# A nanobody against an Actinomycetota response regulator

The target was a response regulator transcription factor from Actinomycetota.

Target sequence: MERGDSQIDGSSEAMSITILLVEDDPSVRELLKVLLEVEGYDIVEASDGLEGLEKAGALRPDLMIVDLMMPQVDGERVISRLRADPGTQRMPVIVVSGRYEALDRCRDMIGPDNVFAKPFEPVKLLKRVGTLVGQALED

Starting nanobody, numbered sequentially along the chain: EVKLVESGGGLVQPGGSLRLSCAASGSTIRFLIMGWYRQTPGKQRDLVADIFILGYIQYGDSVKGRFTISRDNTKNTVYLQMNSLKPEDTAVYYCYGLLRGALEYWGQGTQVTVSS

Predicted starting complex, target first:
Amino acid sequence: MERGDSQIDGSSEAMSITILLVEDDPSVRELLKVLLEVEGYDIVEASDGLEGLEKAGALRPDLMIVDLMMPQVDGERVISRLRADPGTQRMPVIVVSGRYEALDRCRDMIGPDNVFAKPFEPVKLLKRVGTLVGQALED
Amino acid sequence: EVKLVESGGGLVQPGGSLRLSCAASGSTIRFLIMGWYRQTPGKQRDLVADIFILGYIQYGDSVKGRFTISRDNTKNTVYLQMNSLKPEDTAVYYCYGLLRGALEYWGQGTQVTVSS
């Protein structure tokens, strides 16, 4: 009947990976949330860059995904703010953006494998997320 | 066991229309994303359009406004209505599906040729 204590143990939930998703378009935010949740990640949402920075500092997620389509707070500013704060300076960041000009600058800051142009390929995004959070766990 | 089967490709004049269909056999599988990619010789596959199970849609920039993607979740089928076709739309069009675990499925491709 019972399989043992490990099946009712919450240890796997305590080892959950938390991703902070910063995206102002509710449809894109829901798409990314569902894609990530079906892979087993816990998602914290933010609808703008300021909320994203606040939650990054307060919650210390394992990864931040940020969309640069918000003209008031661009991804360069978000990345710069994270890197300037000792509490978040090593946080992995993925940028998703529809703005070609911003992509090159973000690639220089966080590396080309962490920058995704819209329309994005979901599987490439999912694989990169897995790599970044797996590397973070090993450390 | 899951196969994606395309239909509806062919030869069409510039300005014409085609409708592609792709059905997933294997009956109980629900893809998170279904869509279409296209490839010309010597180039990488490019996204044409995809549609998420909840209705979110992405289009490639070159087809936006001319192509319409839709899906029937009960039939595990995705459709691509291609209007105002141009010679640069000539390519092999591949049906695409994404499942949990980042598992990708590809159709065998169907040729679309827009001859001037």

All structures and binding outcomes here were computational predictions, and none was measured in an experiment.

## Backbone hydrogen bonds and nearby side chains

Round 1 tested Gln58Phe in CDR2, where the glutamine lay against the target's Pro119 and Phe120 and hydrogen-bonded to the Phe120 backbone. The variant ranked far lower, with no reliable binding mode. Phenylalanine cannot form that bond, which probably helped position the nanobody. The starting design remained the template, the best design so far.

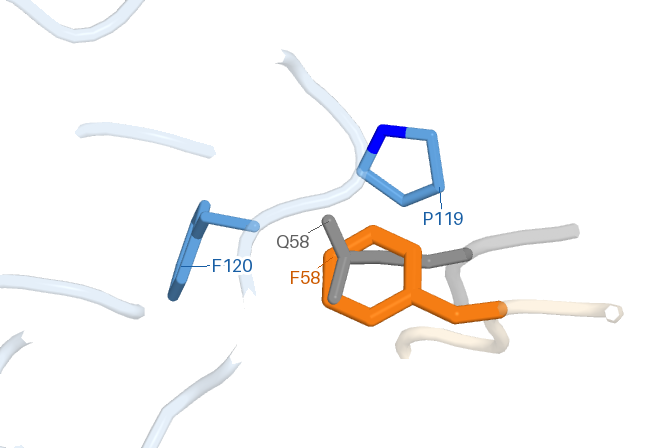
Gln58Phe beside the target's Pro119 and Phe120, with the old side chain gray, the new one orange and target residues blue. Only one of the repeated predictions is pictured each time, with dashes for its possible hydrogen bonds; the text follows the consensus of the predictions, so the two can differ.

Round 2 made the CDR3 replacement Gly101Leu, at a residue whose backbone hydrogen-bonded to the target's Glu39. This design ranked higher and became the template. Leucine preserved the bond and reached the target's Val123, Leu126 and Lys127, so added nonpolar contact probably helped in this setting.

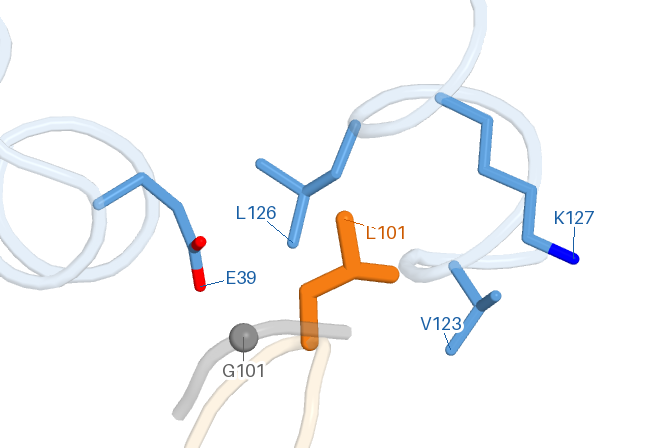
Gly101Leu with the target's Glu39, Val123, Leu126 and Lys127.

Next door, Arg100 rested on the target's Val38, and round 3 tried Arg100Lys. The ranking was essentially unchanged, and the template stayed. Lysine also lay against Val38, suggesting that either long, positively charged side chain could serve.

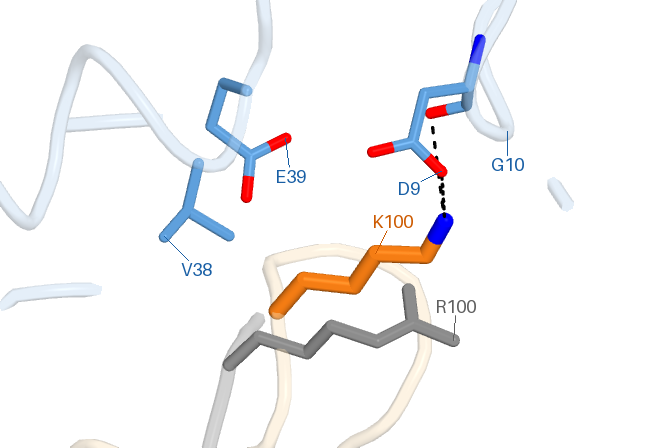
Arg100Lys with target residues including Val38 and Glu39.

## The hydrophobic face and its margins

Round 4 combined Leu32Met/Ile33Leu/Asp50Phe/Phe52Met across CDR1 and CDR2. The nanobody's Leu32 had contacted the target's Val34 and Val38, Ile33 its Leu35 and Pro122, and Phe52 its Leu31 and Leu35, while Asp50 grazed Pro122. The variant ranked far lower and could not be placed with confidence. All the new side chains were hydrophobic, so shape may have mattered, though no single replacement could be blamed.

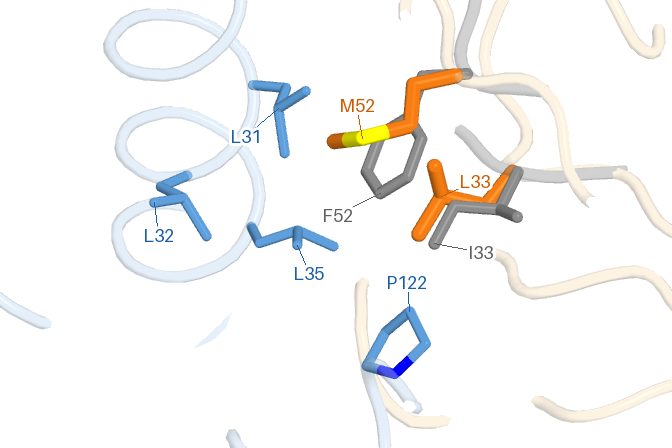
Phe52Met and Ile33Leu, overlaid on the earlier pose, near the target's Leu31, Leu32, Leu35 and Pro122.

Arg30Pro/Ala102Asn, in round 5, altered CDR1 and CDR3 residues that had no lasting contact with the target. It ranked lower and was dropped. Neither new residue engaged the target, and small contact gains elsewhere did not explain the decline. Proline may have constrained CDR1 unfavorably.

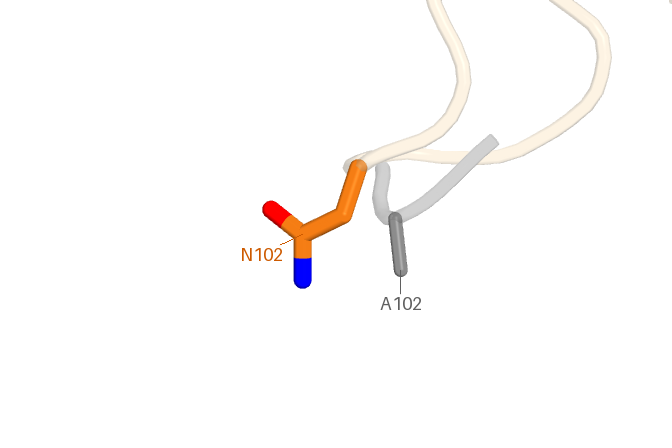
Ala102Asn, with no target residue near enough to draw.

Round 6 introduced Leu32Val/Leu54Thr/Tyr56Phe/Gln58His. In the template, Leu32 met the target's Val34 and Val38, Leu54 brushed its Glu30, Tyr56 covered its Val28 and Leu31, and Gln58 held its Pro119 and Phe120. The result ranked far lower, without a trustworthy pose. Losing the glutamine was a plausible cause, given round 1, but the shorter side chains at 32 and 54 could also have contributed.

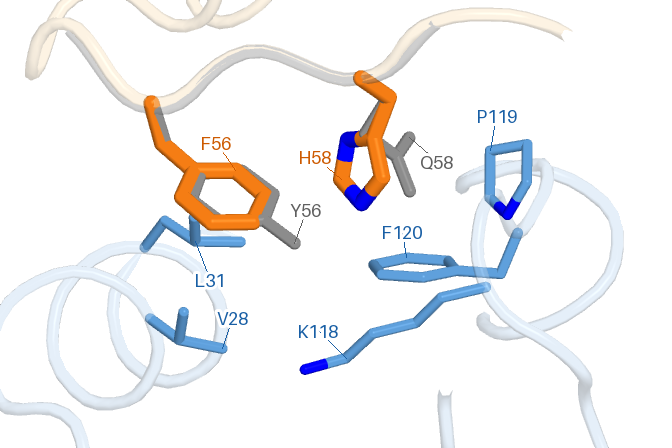
Gln58His and Tyr56Phe, overlaid on the earlier pose, near target residues including Val28, Leu31, Pro119 and Phe120.

In round 7, Ala102Asn/Leu103Arg changed two CDR3 residues that stood clear of the target. The design ranked level with the template and was not adopted. Both new side chains also stayed clear, which probably explained why polar groups were tolerated.

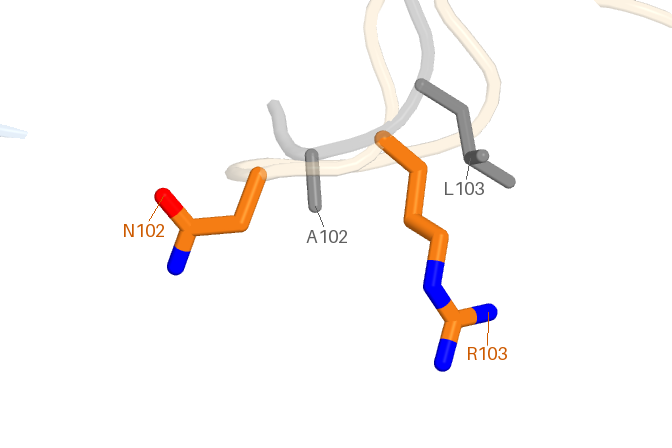
Ala102Asn and Leu103Arg, with no target residue within drawing distance.

Round 8 tested Ile33Val/Arg100Pro/Leu101Gly/Glu104Val. Ile33 had touched the target's Leu35 and Pro122, Arg100 its Val38, Leu101 its Glu39, Val123, Leu126 and Lys127, and Glu104 its Val123. The ranking held about steady, leaving the template in place. Val33 retained Pro122, Val104 retained Val123, and Pro100 only skimmed Val38 and Glu39. Gly101 kept just the backbone bond. Elsewhere, the nanobody's Tyr37 hydrogen-bonded to the target's Glu121 and Phe52 reached Pro122, perhaps offsetting the lost packing.

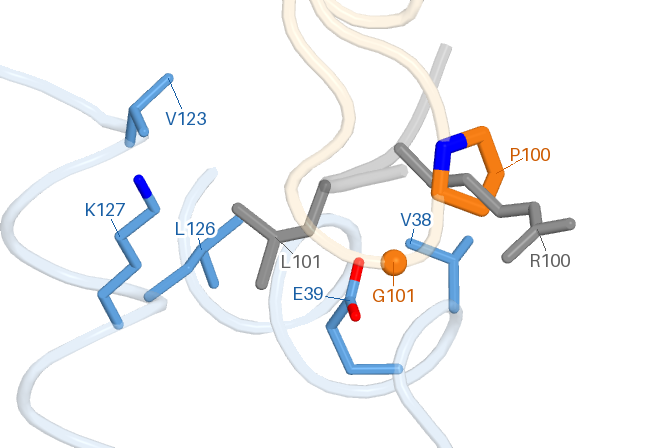
Leu101Gly and Arg100Pro with the target's Val38, Glu39, Val123, Leu126 and Lys127.

## CDR2 and the surface around the target's Pro122

Round 9 brought Asp50Asn/Phe52Val/Tyr56Leu/Arg100Lys. Phe52 and Tyr56 had together covered the target's Val28, Leu31 and Leu35, with Asp50 just reaching its Pro122 and Arg100 on its Val38. This combination ranked far lower. Val52 packed only against Pro122 and Leu56 only against Leu31, while the nanobody's Leu47 and Gln58 lost their packing on the target's Pro119–Phe120 loop. Since Arg100Lys alone had been neutral, the CDR2 changes were the likelier cause, particularly the loss of two broad aromatic rings.

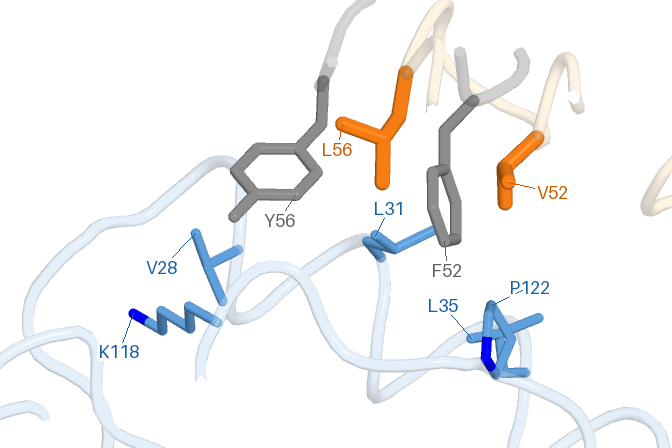
Phe52Val and Tyr56Leu with target residues including Val28, Leu31, Leu35 and Pro122.

Asp50Gln/Tyr59Phe/Leu99Phe/Arg100Gly followed in round 10. Asp50, Tyr59 and Leu99 had made glancing contact with the target's Pro122, Pro119 and Val38, respectively, and Arg100 had lain against Val38. The variant fell far down the ranking, and its pose was uncertain. Larger residues at 50 and 99 may have crowded the interface, or glycine may have loosened CDR3.

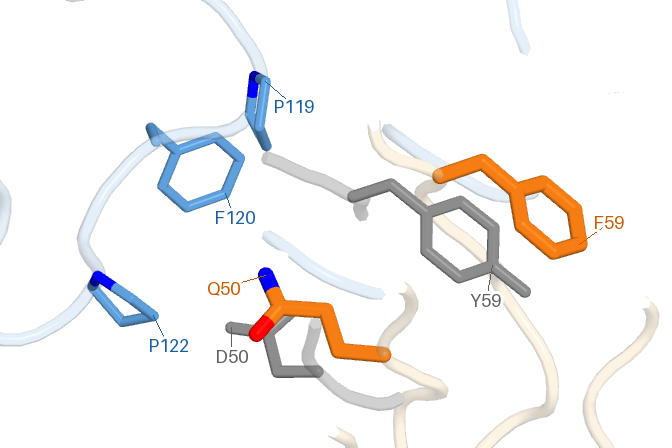
Asp50Gln and Tyr59Phe near the target's Pro119, Phe120 and Pro122.

Round 11 paired Ile33Val/Ala102Asn. Ile33 had sat against the target's Leu35 and Pro122, whereas Ala102 had no persistent contact. The pair ranked higher and was carried forward as the template. Val33 touched the same residues more lightly, Asn102 remained free, and Phe52 gained contact with Pro122. The smaller valine may have let that ring settle, but the same contact had appeared in rounds without improvement, so the explanation was incomplete.

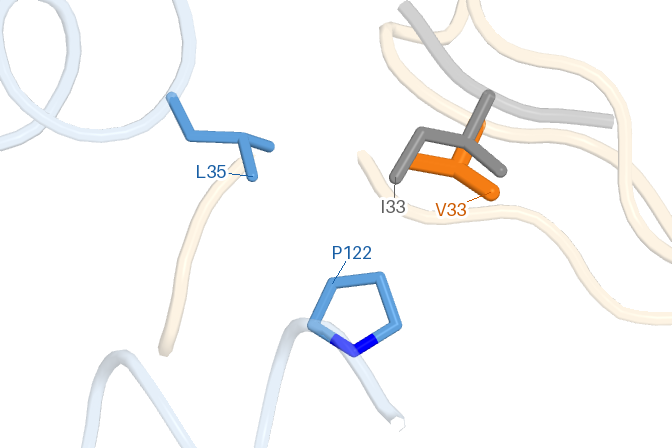
Ile33Val beside the target's Leu35 and Pro122.

Round 12 applied Val33Tyr/Leu54Arg/Gln58Val/Arg100Tyr. In the new template, Val33 lightly touched the target's Leu35 and Pro122, Leu54 leaned on its Glu30, Gln58 bonded to its Phe120 backbone, and Arg100 formed a salt bridge with its Glu39. The design ranked far lower, with no dependable pose. Valine could not supply the glutamine's bond, and tyrosine may have been too bulky at 33.

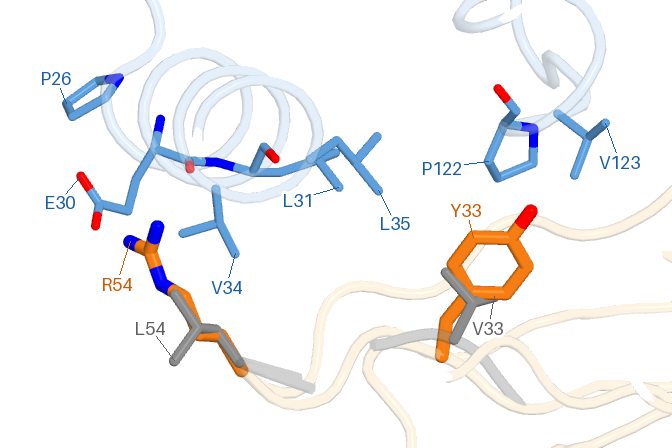
Leu54Arg and Val33Tyr, overlaid on the earlier pose, near target residues including Glu30, Leu35 and Pro122.

## The two sides of the interface

Round 13 tried Tyr96Leu/Leu101Gln in CDR3. Tyr96 had grazed the target's Val123, and Leu101 had bonded to its Glu39 while contacting Val123, Leu126 and Lys127. The variant ranked far lower. Leu96 packed against Val123, while Gln101 lost that contact but kept the others. A polar amide may have suited this nonpolar patch poorly, or Tyr96 may have supported the loop. The modest contact changes did not account for so large a fall.

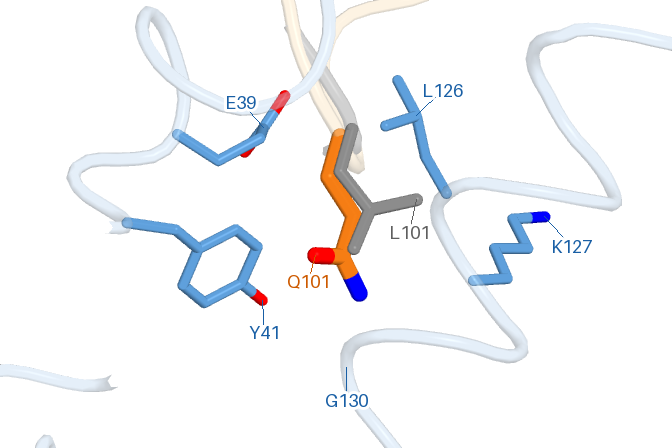
Leu101Gln, with the old binder overlaid on the new pose, near target residues including Glu39, Leu126 and Lys127.

Gln58Glu/Tyr96Phe, in round 14, altered the hydrogen-bond partner of the target's Phe120 and the ring at the edge of its Val123. It ranked far lower, and no convincing pose emerged. Glutamate resembles glutamine in shape but is charged and lacks its hydrogen-bond donor, a likely problem against a backbone. Loss of the Tyr96 hydroxyl could not be excluded.

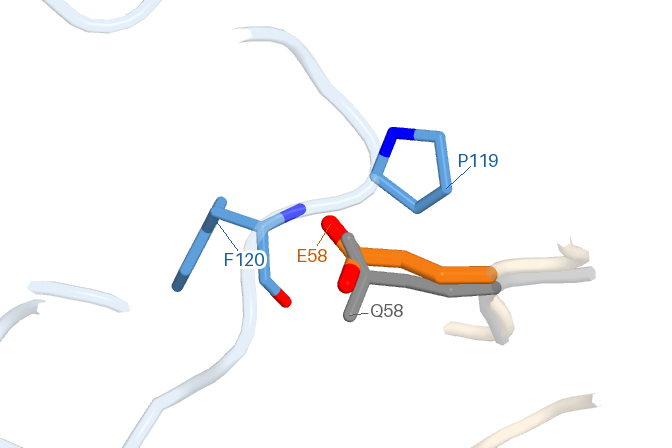
Gln58Glu beside the target's Pro119 and Phe120.

Round 15 tested Phe52Leu/Arg100Asn. Phe52 had spanned the target's Leu31, Leu35 and Pro122, and Arg100 had paired with its Glu39. A far lower ranking resulted, without a well-defined complex. Because position 100 had tolerated lysine and proline, the missing aromatic ring was the stronger suspect.

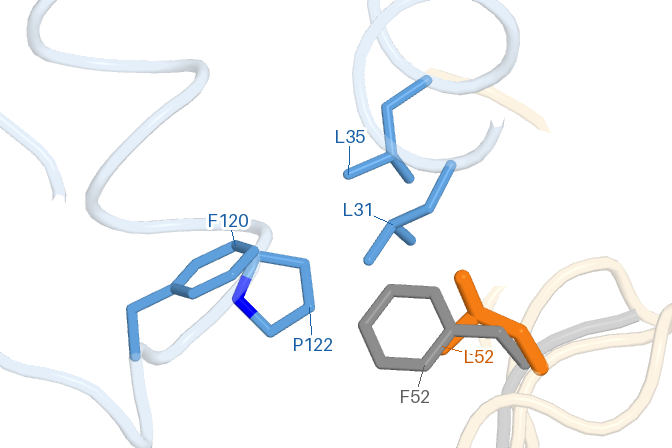
Phe52Leu, overlaid on the earlier pose, among the target's Leu31, Leu35, Phe120 and Pro122.

Round 16 combined Gly55Asp/Leu99Ala/Arg100Lys/Leu101Gly. Gly55 had no stable contact, Leu99 brushed the target's Val38, Arg100 formed the Glu39 salt bridge, and Leu101 added packing on Val123, Leu126 and Lys127 to its backbone bond. The design ranked higher and became the template.

Asp55 stayed free, Ala99 grazed Glu39, Lys100 lay on Val38, and Gly101 kept the backbone bond. The nanobody's Leu32, Phe52 and Ile53 gained contacts with the target's Leu35, Phe120 and Val34, respectively. A slimmer CDR3 may have let the other loops seat more closely, although no replacement could be credited alone.

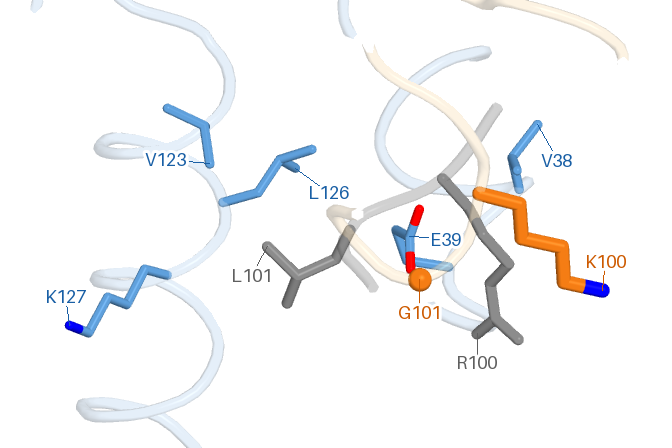
Leu101Gly and Arg100Lys with the target's Val38, Glu39, Val123, Leu126 and Lys127.

Round 17 made Ile29Val/Leu103Arg, at CDR1 and CDR3 positions that did not engage the target. It ranked about the same and was not kept. Neither new side chain formed a lasting contact, consistent with both lying outside the interface.

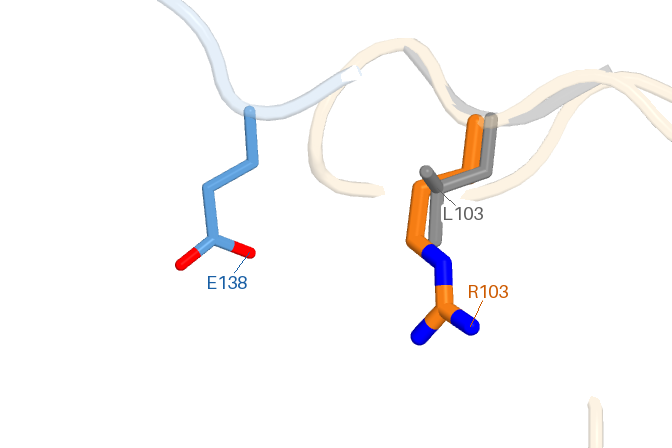
Leu103Arg with the target's Glu138.

## The interface as a whole

The best design came from round 16 and ranked far higher than the start, with a confidently predicted interface. It carried Ile33Val/Gly55Asp/Leu99Ala/Arg100Lys/Ala102Asn, and position 101 had returned to glycine. Its Asn102 hydrogen-bonded to the target's Val123 backbone and packed against Val123 and Leu126, partly occupying the surface that Leu101 had covered.

Final sequence: EVKLVESGGGLVQPGGSLRLSCAASGSTIRFLVMGWYRQTPGKQRDLVADIFILDYIQYGDSVKGRFTISRDNTKNTVYLQMNSLKPEDTAVYYCYGLAKGNLEYWGQGTQVTVSS

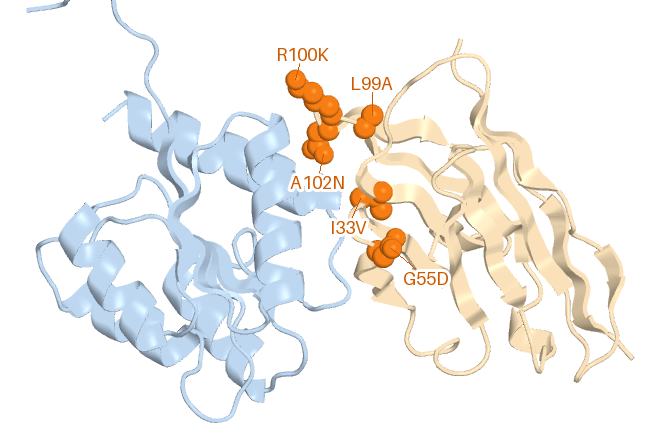
The final complex, with the target pale blue, the nanobody pale orange and side chains differing from the start as orange spheres.

The predictions favored hydrophobic cover for the target's helical face, flanked by hydrogen bonds. On the nanobody, that meant aromatic Phe52 over the target's Leu31, Leu35, Phe120 and Pro122, aromatic Tyr56 over its Val28 and Leu31, and aliphatic Leu32, Val33, Ile53 and Leu98 against its Val34, Leu35, Val38, Pro122 and Val123. On one side, the neutral amide of Gln58 bonded to the target's Phe120 backbone. On the other, the backbone of residue 101, whether glycine or leucine, bonded to its Glu39. Position 100 accepted lysine and needed no salt bridge.

The changes to avoid were replacing Gln58 and removing the ring at 52. Variants altering Leu32, Asp50, Leu54, Tyr56 or Tyr96 also ranked far lower, but, as with Phe52, these positions were never tested alone.